# Mutating an antibody Fv against a Yersinia helix-turn-helix regulator

The target was a helix-turn-helix transcriptional regulator from Yersinia.

Target sequence: MKRQFKEKTVLSAFPEIREWISNKIENGNRVVTSDVVSISGYSRSYFLREFDYHHQISVSKYIKRERLYHALNKVLELKNSNTTLKEISITLGFPSQSSFSRAFKSYFGVSPSKYVLINALMDY

Starting Fv, numbered sequentially along each chain: VH: QVQLVQSGAEVKKPGSSVKVSCEASGVINGPFIDSWVRQAPGQGLEWMGGILNVNGKTNYAQKFQGRVTITADGLTSTVYMELSRLRSEDTAVYFCARRDFQYDDTDGLRIIWGQGTMVTVSA VL: DIQMTQSPSSLSASVGDRVTITCRASQSIKKDFNWYQQKPGKAPSLLIFSASNLQSGVPSRFSGSGSGTDFTLTISSLQPEDFATYYCQQLSIRSWTFGQGTKVEIK

This is the structural model for those sequences.
Amino acid sequence: MKRQFKEKTVLSAFPEIREWISNKIENGNRVVTSDVVSISGYSRSYFLREFDYHHQISVSKYIKRERLYHALNKVLELKNSNTTLKEISITLGFPSQSSFSRAFKSYFGVSPSKYVLINALMDY
Amino acid sequence: QVQLVQSGAEVKKPGSSVKVSCEASGVINGPFIDSWVRQAPGQGLEWMGGILNVNGKTNYAQKFQGRVTITADGLTSTVYMELSRLRSEDTAVYFCARRDFQYDDTDGLRIIWGQGTMVTVSA
Amino acid sequence: DIQMTQSPSSLSASVGDRVTITCRASQSIKKDFNWYQQKPGKAPSLLIFSASNLQSGVPSRFSGSGSGTDFTLTISSLQPEDFATYYCQQLSIRSWTFGQGTKVEIK
């Protein structure tokens, strides 16, 4: 089975799949690898291999990364809103604010509060 | 640890512009500020400005406001400093330097420096 | 804007001397303050960060102290490799300020 032919076929589907993941995350819905495989219409092994090949990241890591980037956008909005870190963590499907802060810090290297502070001090 | 590698030496005529690049090794997910610092021959260190990666916002020293532009390319992990309307007094070594809040627990105070780029302005 | 006034601008000293360099801020600052050593043709080399913390690989004869407006770099027993120019630096998120430098020369 030729990789180039599969790339054209599954490559055309990837933008829709990425948009679907983004929309689920924005709406606070749980998204796991099996959900993505299911909506793709491909076999699990084929989809996971092709996704990783084309994106250089596994589906599960991609979902985690996209959730954390969405969280980053929400955190950066905090300076002008009544939204709290607890509300953001709940909206994004984290079990607690502390688990959210640990995941955020693990990926971004600083706490959500520190990230907000750095960004606000650069604003004028 | 990230390494900062700058573009090579430049010789420029008065009135022209120079654009110096600073490329970082490795992937950076967290916030950092890249600054440009120059040093004229026999002179001290002079901060020119900096850029925050997360939102691309810049601050410039008043002396350079209107002549310096700092930009970033997140795809190539490269920061640029462009200095316009060059004069002989702009002859200096130009350094990029990074305050990386992700790298350590010292609030980024362990600054990482590029090797410097000599810019010579002469007729 | 914070101004950093460094003194002396130069000094001559012998190997084994105790050397003290001071830096004064125009207003009270916290510990976002560094000391650098620079040799000709090189980028500044970090000696002390956060006013008093010794950078890895820097000899223990270097020490930093101070708070508020007055900061001091001390070299307890000057060595031949310590003849260089020294800079203080205050940092904020928005801007940096350097002292004008202290050139330490062999007597």

Every structure and binding outcome described here was predicted by computation rather than measured.

## Heavy p.Gly30Glu

Heavy Gly30 in CDR-H1, which only grazed target Phe108, became glutamate. The mutant ranked worse than the starting design and was dropped. It could not be placed reliably on the target, so no contacts explained the loss.

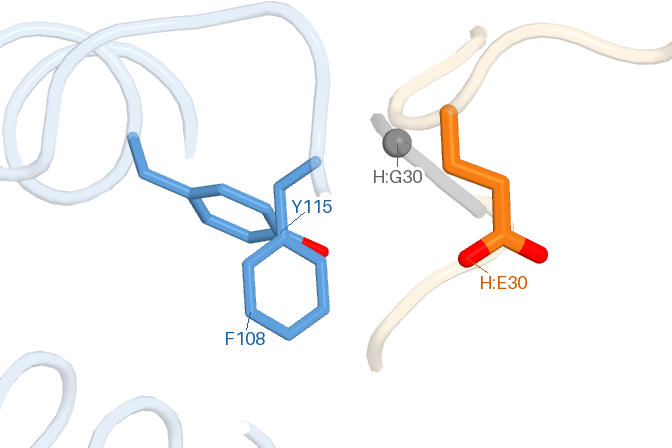
Heavy p.Gly30Glu overlaid on the earlier pose near target Phe108 and Tyr115, with the old residue gray, the new orange and the target's residues blue. Dashes in these pictures mark polar contacts in a single prediction; some don't hold up in repeat predictions, and the text doesn't count them.

## Heavy p.Asn29Ser + p.Val54Thr

Heavy Asn29 had rested against target Tyr107, and heavy Val54 in CDR-H2 against target Tyr115. This mutant ranked better and became the working design.

Both replacements kept those contacts. The serine added a hydrogen bond to the target Tyr107 backbone, while the threonine hydrogen-bonded to target Tyr115 and reached Leu72. One or both hydroxyls may have outweighed losses elsewhere, including heavy Lys57's salt bridge to target Asp123.

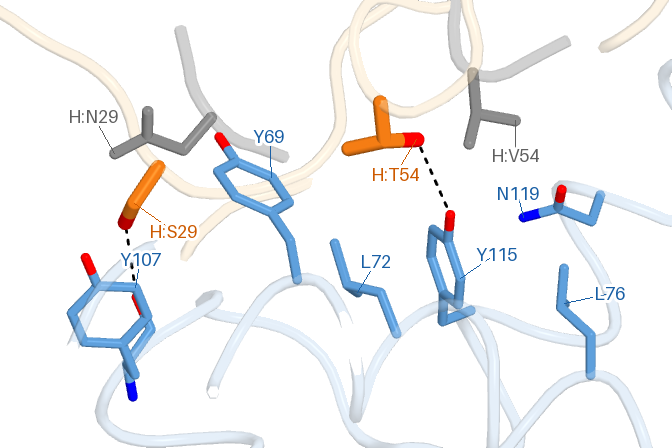
Heavy p.Asn29Ser + p.Val54Thr with target Leu72, Tyr107 and Tyr115.

## Heavy p.Gln102Arg

Arginine replaced heavy Gln102, a CDR-H3 residue skimming target Phe108, Gly109 and Val110. The mutant ranked about level and was not kept. The arginine settled against target Gly109 and the heavy Lys57 salt bridge returned, without evident benefit.

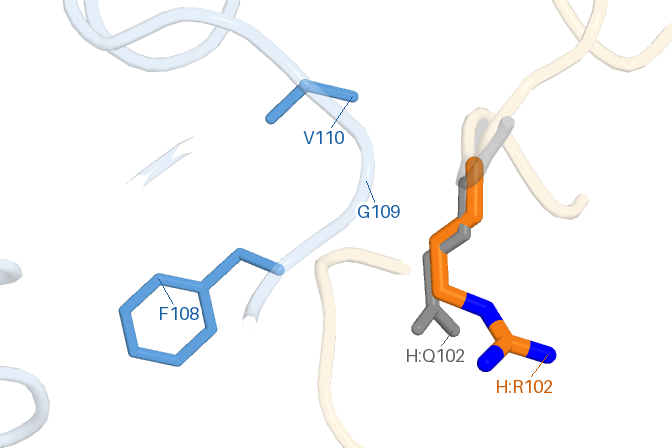
Heavy p.Gln102Arg beside target Phe108, Gly109 and Val110.

## Heavy p.Leu52Phe + p.Gln102Ile + light p.Ile93Leu

Heavy Leu52 and light Ile93, in CDR-L3, had shared target Ile118 and Met122, with the isoleucine also covering target Leu121. Heavy Gln102 had lain loosely beside target Gly109.

The mutant ranked far lower, had no dependable pose and was discarded. Reshaping two side chains around the same helix may have spoiled their fit, although no mutation was isolated.

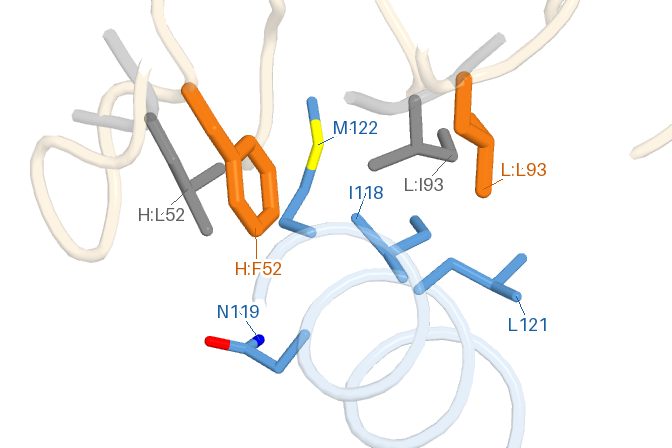
Light p.Ile93Leu and heavy p.Leu52Phe around target Ile118, Leu121 and Met122.

## Heavy p.Pro31Phe + p.Asn59Tyr + light p.Ile93Trp

Heavy Pro31 had contacted target Val110 and Tyr115, heavy Asn59 had hydrogen-bonded to the target Met122 backbone, and light Ile93 had covered target Ile118, Leu121 and Met122.

Making all three aromatic brought a large predicted loss, and the working design stood. Crowding was plausible, but there was no trustworthy pose to inspect.

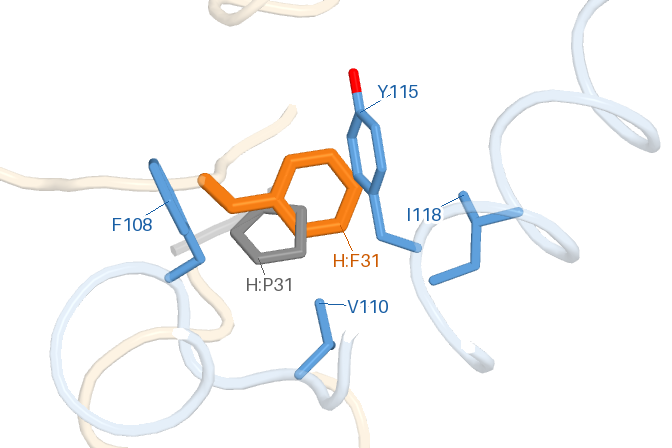
Heavy p.Pro31Phe among target Phe108, Val110 and Tyr115.

## Heavy p.Pro31Ile

Heavy Pro31, lying against target Val110 and Tyr115, was changed to isoleucine. The mutant came out ahead in the prediction and was carried forward.

The isoleucine contacted target Leu72, Phe108 and Tyr115, suggesting that a branched aliphatic chain filled this hydrophobic patch better than proline's compact ring. Heavy Lys57 also gained hydrogen bonds to target Asn119, while heavy Ser29 lost its bond to the target Tyr107 backbone.

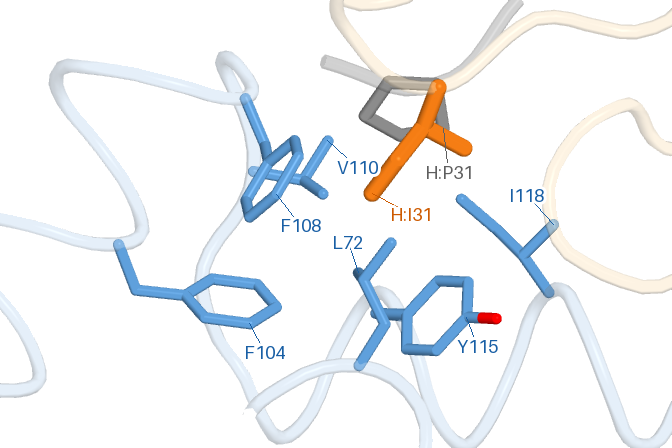
Heavy p.Pro31Ile with target Leu72, Phe108, Val110 and Tyr115.

## Heavy p.Gly30Leu + p.Phe101Ile + light p.Ile93Val

Heavy Gly30 had brushed target Tyr69 and Phe108, heavy Phe101 had spanned target Val110 and Ile118, and light Ile93 had met target Ile118, Leu121 and Met122. The mutant ranked lower and was set aside.

The new isoleucine and valine kept their predecessors' partners, and the leucine reached target Tyr107 and Phe108. However, heavy Ser29 and Gln102 lost contacts with target Tyr107, and heavy Asp107 lost its salt bridge to target Lys114. The added packing apparently did not compensate.

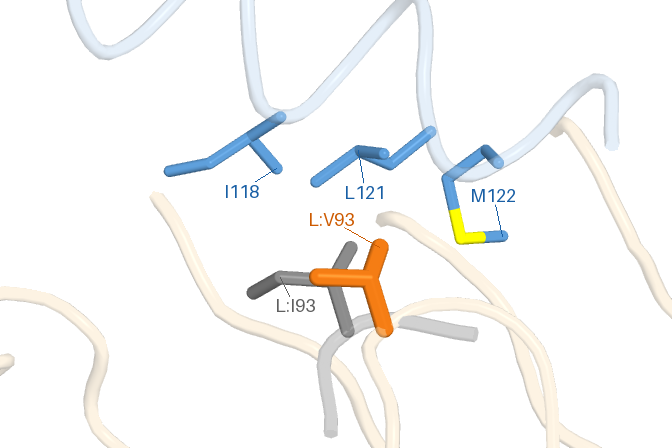
Light p.Ile93Val facing target Ile118, Leu121 and Met122.

## Heavy p.Gly50Met + p.Gln102Lys + light p.Ile93Phe

Heavy Gly50 had scarcely reached target Met122. Heavy Gln102 had by now touched target Phe108 and hydrogen-bonded to the target Tyr107 backbone, while light Ile93 covered target Ile118, Leu121 and Met122. The combination gave a predicted gain and became the working design.

The methionine packed against target Met122, and the phenylalanine retained all three hydrophobic partners. The lysine kept the hydrogen bond and lay along target Tyr107 and Gly109. Heavy Ile31 also gained a backbone-to-backbone hydrogen bond with target Phe108. Fuller burial of target Met122 may have helped, but the credit could not be divided.

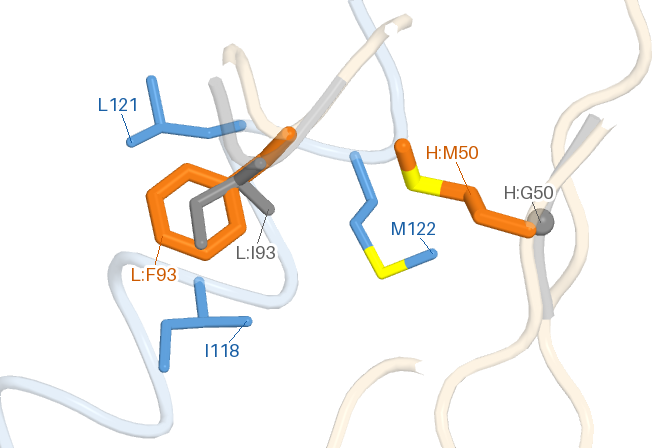
Light p.Ile93Phe and heavy p.Gly50Met with target Ile118, Leu121 and Met122.

## Heavy p.Ile31Val

Heavy Ile31, which touched target Phe108 and Tyr115, was shortened to valine. The ranking hardly moved, and isoleucine stayed. Valine preserved both contacts and the backbone bond and added target Val110, so a smaller aliphatic chain seemed sufficient.

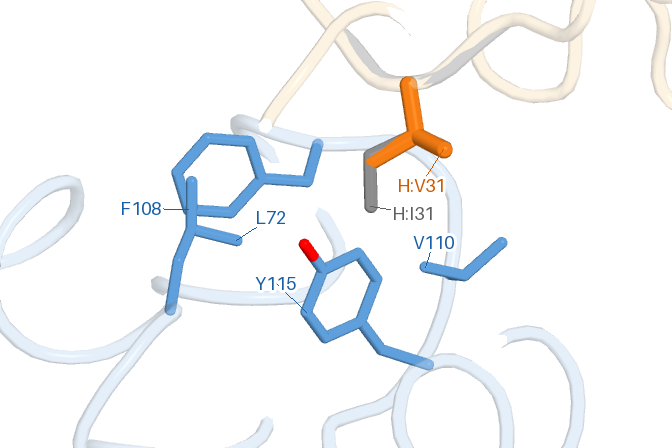
Heavy p.Ile31Val near target Phe108, Val110 and Tyr115.

## Heavy p.Ser29Ile + p.Asn55His + p.Lys57Arg

Heavy Ser29 had touched target Tyr107. Heavy Asn55 and Lys57 had both hydrogen-bonded to target Asn119, with the lysine also engaging target Met122 and Asp123. The mutant came out behind in the prediction and was dropped.

The isoleucine kept its contact, but the histidine traded target Asn119 for Leu72, Asn73, Leu76 and Tyr115. The arginine retained the salt bridge and one hydrogen bond, losing the other to the target Asn119 backbone. A thinner polar network there may have contributed.

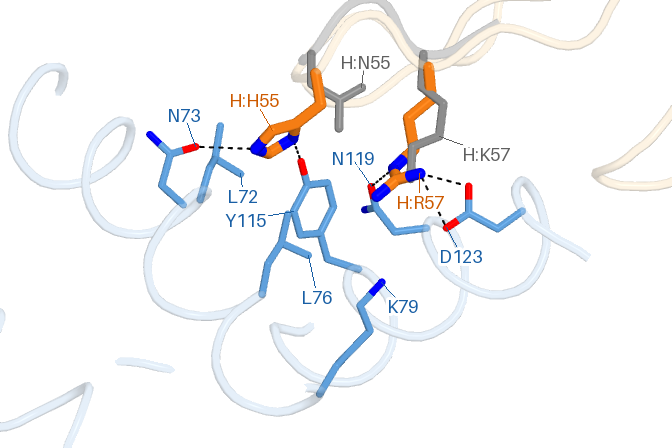
Heavy p.Lys57Arg + p.Asn55His with target Asn73, Tyr115, Asn119 and Asp123.

## Heavy p.Ile31Pro + p.Leu52Gln + light p.Phe93Leu

Heavy Ile31 had engaged target Phe108 and Tyr115, heavy Leu52 target Met122, and light Phe93 target Ile118, Leu121 and Met122. The mutant ranked far worse and was rejected.

No reliable pose emerged. On chemical grounds, proline cannot donate a backbone hydrogen bond and glutamine puts a polar amide beside a hydrophobic surface, so either could have contributed, as could the lost ring.

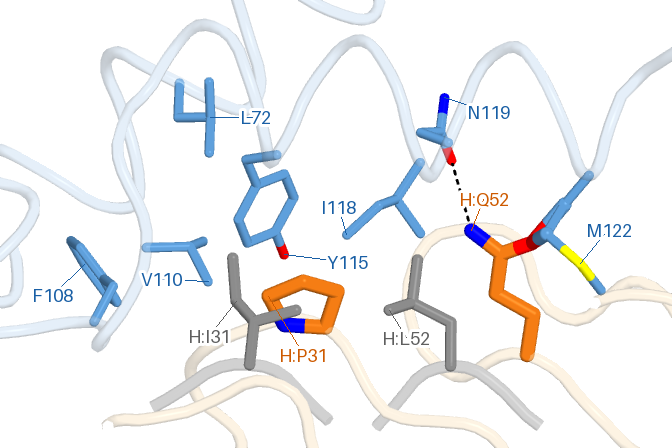
Heavy p.Ile31Pro + p.Leu52Gln with target Phe108, Tyr115 and Met122.

## Heavy p.Ile31Leu

Leucine took the place of heavy Ile31 against target Phe108 and Tyr115. The prediction was essentially a tie, leaving the working design unchanged. Leucine made the same contacts as valine had, suggesting that the exact branching mattered little.

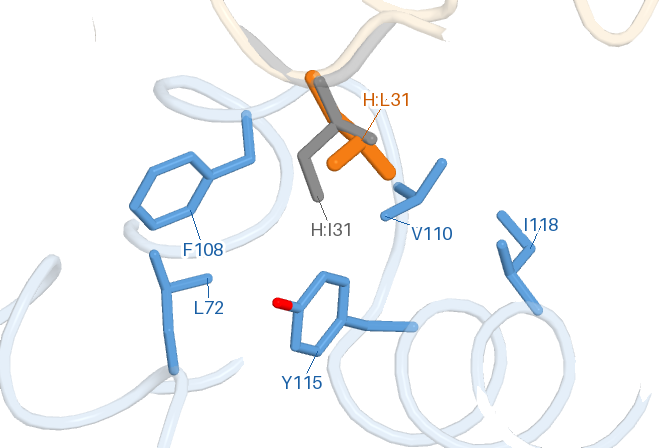
Heavy p.Ile31Leu beside target Phe108, Val110 and Tyr115.

## Heavy p.Asn55Pro + p.Phe101Ala + light p.Arg94Leu

Heavy Asn55 had hydrogen-bonded to target Asn119, heavy Phe101 had covered target Val110 and Ile118, and light Arg94 had bonded to the backbones of target Met122 and Tyr124. The result was a predicted loss, and nothing was retained.

The proline and alanine made only glancing contact, while the leucine touched target Met122 and Tyr124 without hydrogen bonds. Heavy Lys102 also let go of target Tyr107. Losing polar contacts and packing together probably explained the decline.

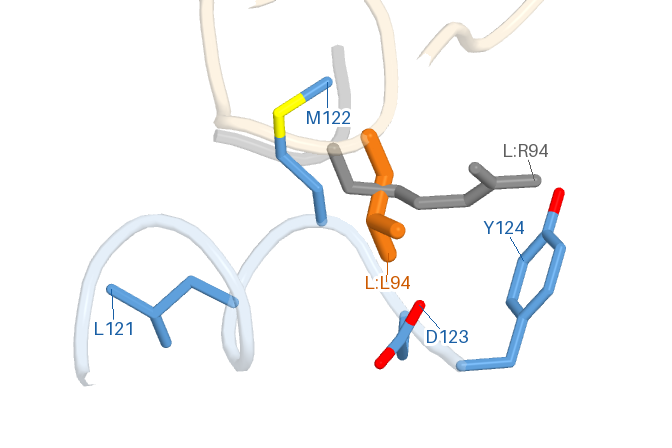
Light p.Arg94Leu near target Met122, Asp123 and Tyr124.

## Light p.Phe93Tyr

Light Phe93, lying across target Ile118, Leu121 and Met122, received a hydroxyl. The mutant ranked about the same, so phenylalanine remained. Tyrosine covered the same residues, consistent with the ring doing the packing.

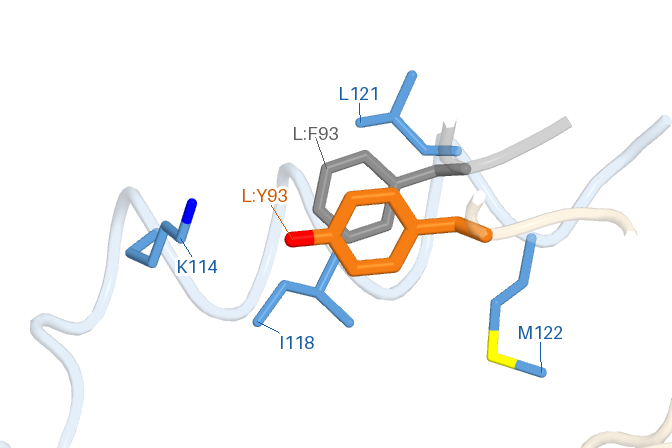
Light p.Phe93Tyr with target Ile118, Leu121 and Met122.

## Heavy p.Asn55Ser

Heavy Asn55, a hydrogen-bond partner of target Asn119, became serine. There was no clear predicted gain or loss, and asparagine was kept. Serine maintained that bond and added one from its backbone to target Tyr115, perhaps offsetting a bond lost between heavy Lys57 and target Asn119.

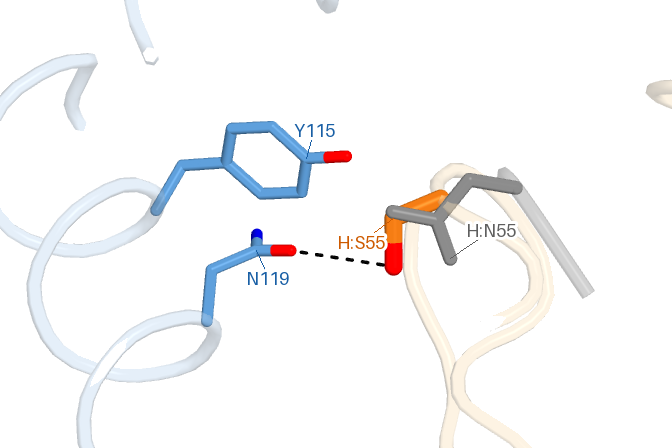
Heavy p.Asn55Ser beside target Tyr115 and Asn119.

## Heavy p.Asn55Tyr + p.Lys102Leu + p.Asp107Tyr

Heavy Asn55 had hydrogen-bonded to target Asn119 and heavy Lys102 to the target Tyr107 backbone, while heavy Asp107 had paired with target Lys114. The mutant came out far behind in the prediction and was discarded.

All three interactions disappeared. Heavy Tyr55 leaned on target Tyr69 and Leu72 instead, and the other two replacements hardly reached the target. The combined polar losses were the likely cause.

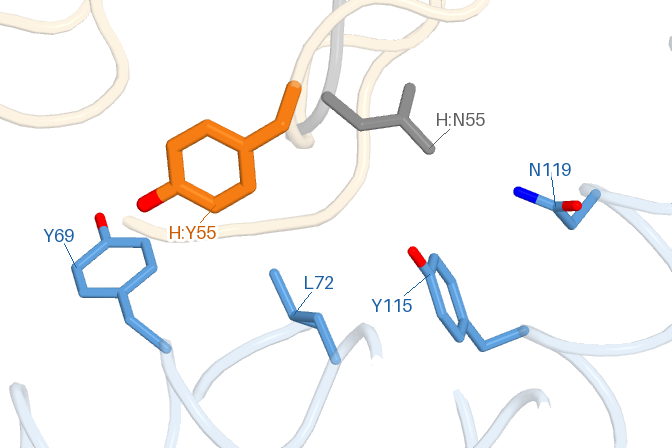
Heavy p.Asn55Tyr with target Tyr69, Leu72 and Asn119.

## Heavy p.Gly30Arg + p.Phe101Leu + light p.Phe93Ile

Heavy Gly30 had skirted target Tyr107 and Phe108. Heavy Phe101 had contacted target Val110 and Ile118, and light Phe93 target Ile118, Leu121 and Met122. The mutant ranked lower and was not adopted.

The arginine hydrogen-bonded to target Tyr107, but heavy Ile31 and Lys102 lost their bonds to the target backbone. Heavy Leu101 lost target Val110, and light Ile93 lost target Ile118. Bulk at heavy position 30 may have displaced neighbors while the smaller side chains covered less surface.

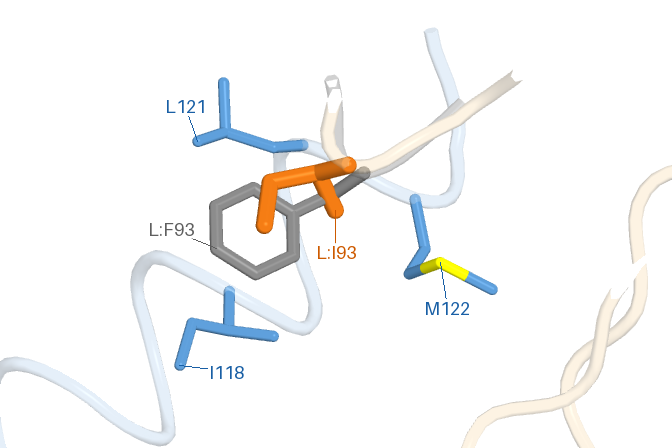
Light p.Phe93Ile facing target Ile118, Leu121 and Met122.

## The final design

The best design carried heavy p.Asn29Ser + p.Pro31Ile + p.Gly50Met + p.Val54Thr + p.Gln102Lys + light p.Ile93Phe. It ranked far better than the start, and its interface was predicted with moderate confidence.

Final sequence: VH: QVQLVQSGAEVKKPGSSVKVSCEASGVISGIFIDSWVRQAPGQGLEWMGMILNTNGKTNYAQKFQGRVTITADGLTSTVYMELSRLRSEDTAVYFCARRDFKYDDTDGLRIIWGQGTMVTVSA VL: DIQMTQSPSSLSASVGDRVTITCRASQSIKKDFNWYQQKPGKAPSLLIFSASNLQSGVPSRFSGSGSGTDFTLTISSLQPEDFATYYCQQLSFRSWTFGQGTKVEIK

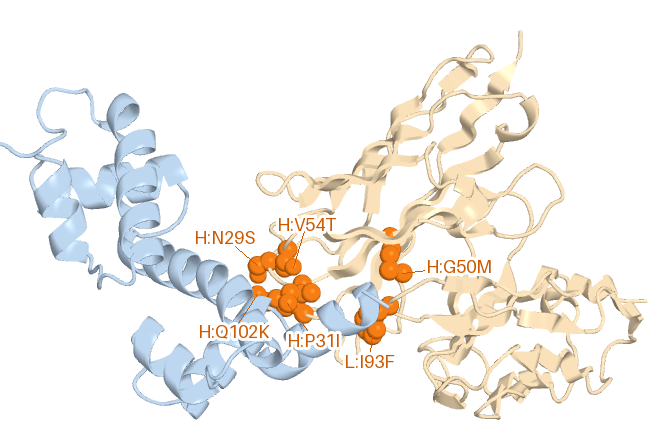
The final complex, with the target pale blue, the binder pale orange and side chains that differ from the start as orange spheres.

## What this target wants from a binder

The predictions favored hydrophobic cover on two target patches. Target Phe108 and Tyr115 suited isoleucine, valine or leucine at heavy 31, where replacing proline gave the only gain traced to a single mutation. Target Ile118, Leu121 and Met122 suited phenylalanine or tyrosine at light 93, supported by heavy Met50, Leu52 and Phe101.

Around these patches, the favored designs supplied polar partners: heavy Thr54 for target Tyr115, asparagine or serine at heavy 55 for target Asn119, heavy Lys57 for target Asp123, and heavy Asp107 for target Lys114. Heavy Asn59, heavy Lys102 and light Arg94 hydrogen-bonded to the target backbone, and the small heavy Ser29 sat against target Tyr107.

The predictions disfavored glutamate at heavy 30. They also argued against other large residues there, against replacing heavy Leu52 or shrinking heavy Phe101, and against trading polar partners for hydrophobic ones, though those warnings came only from combined mutations.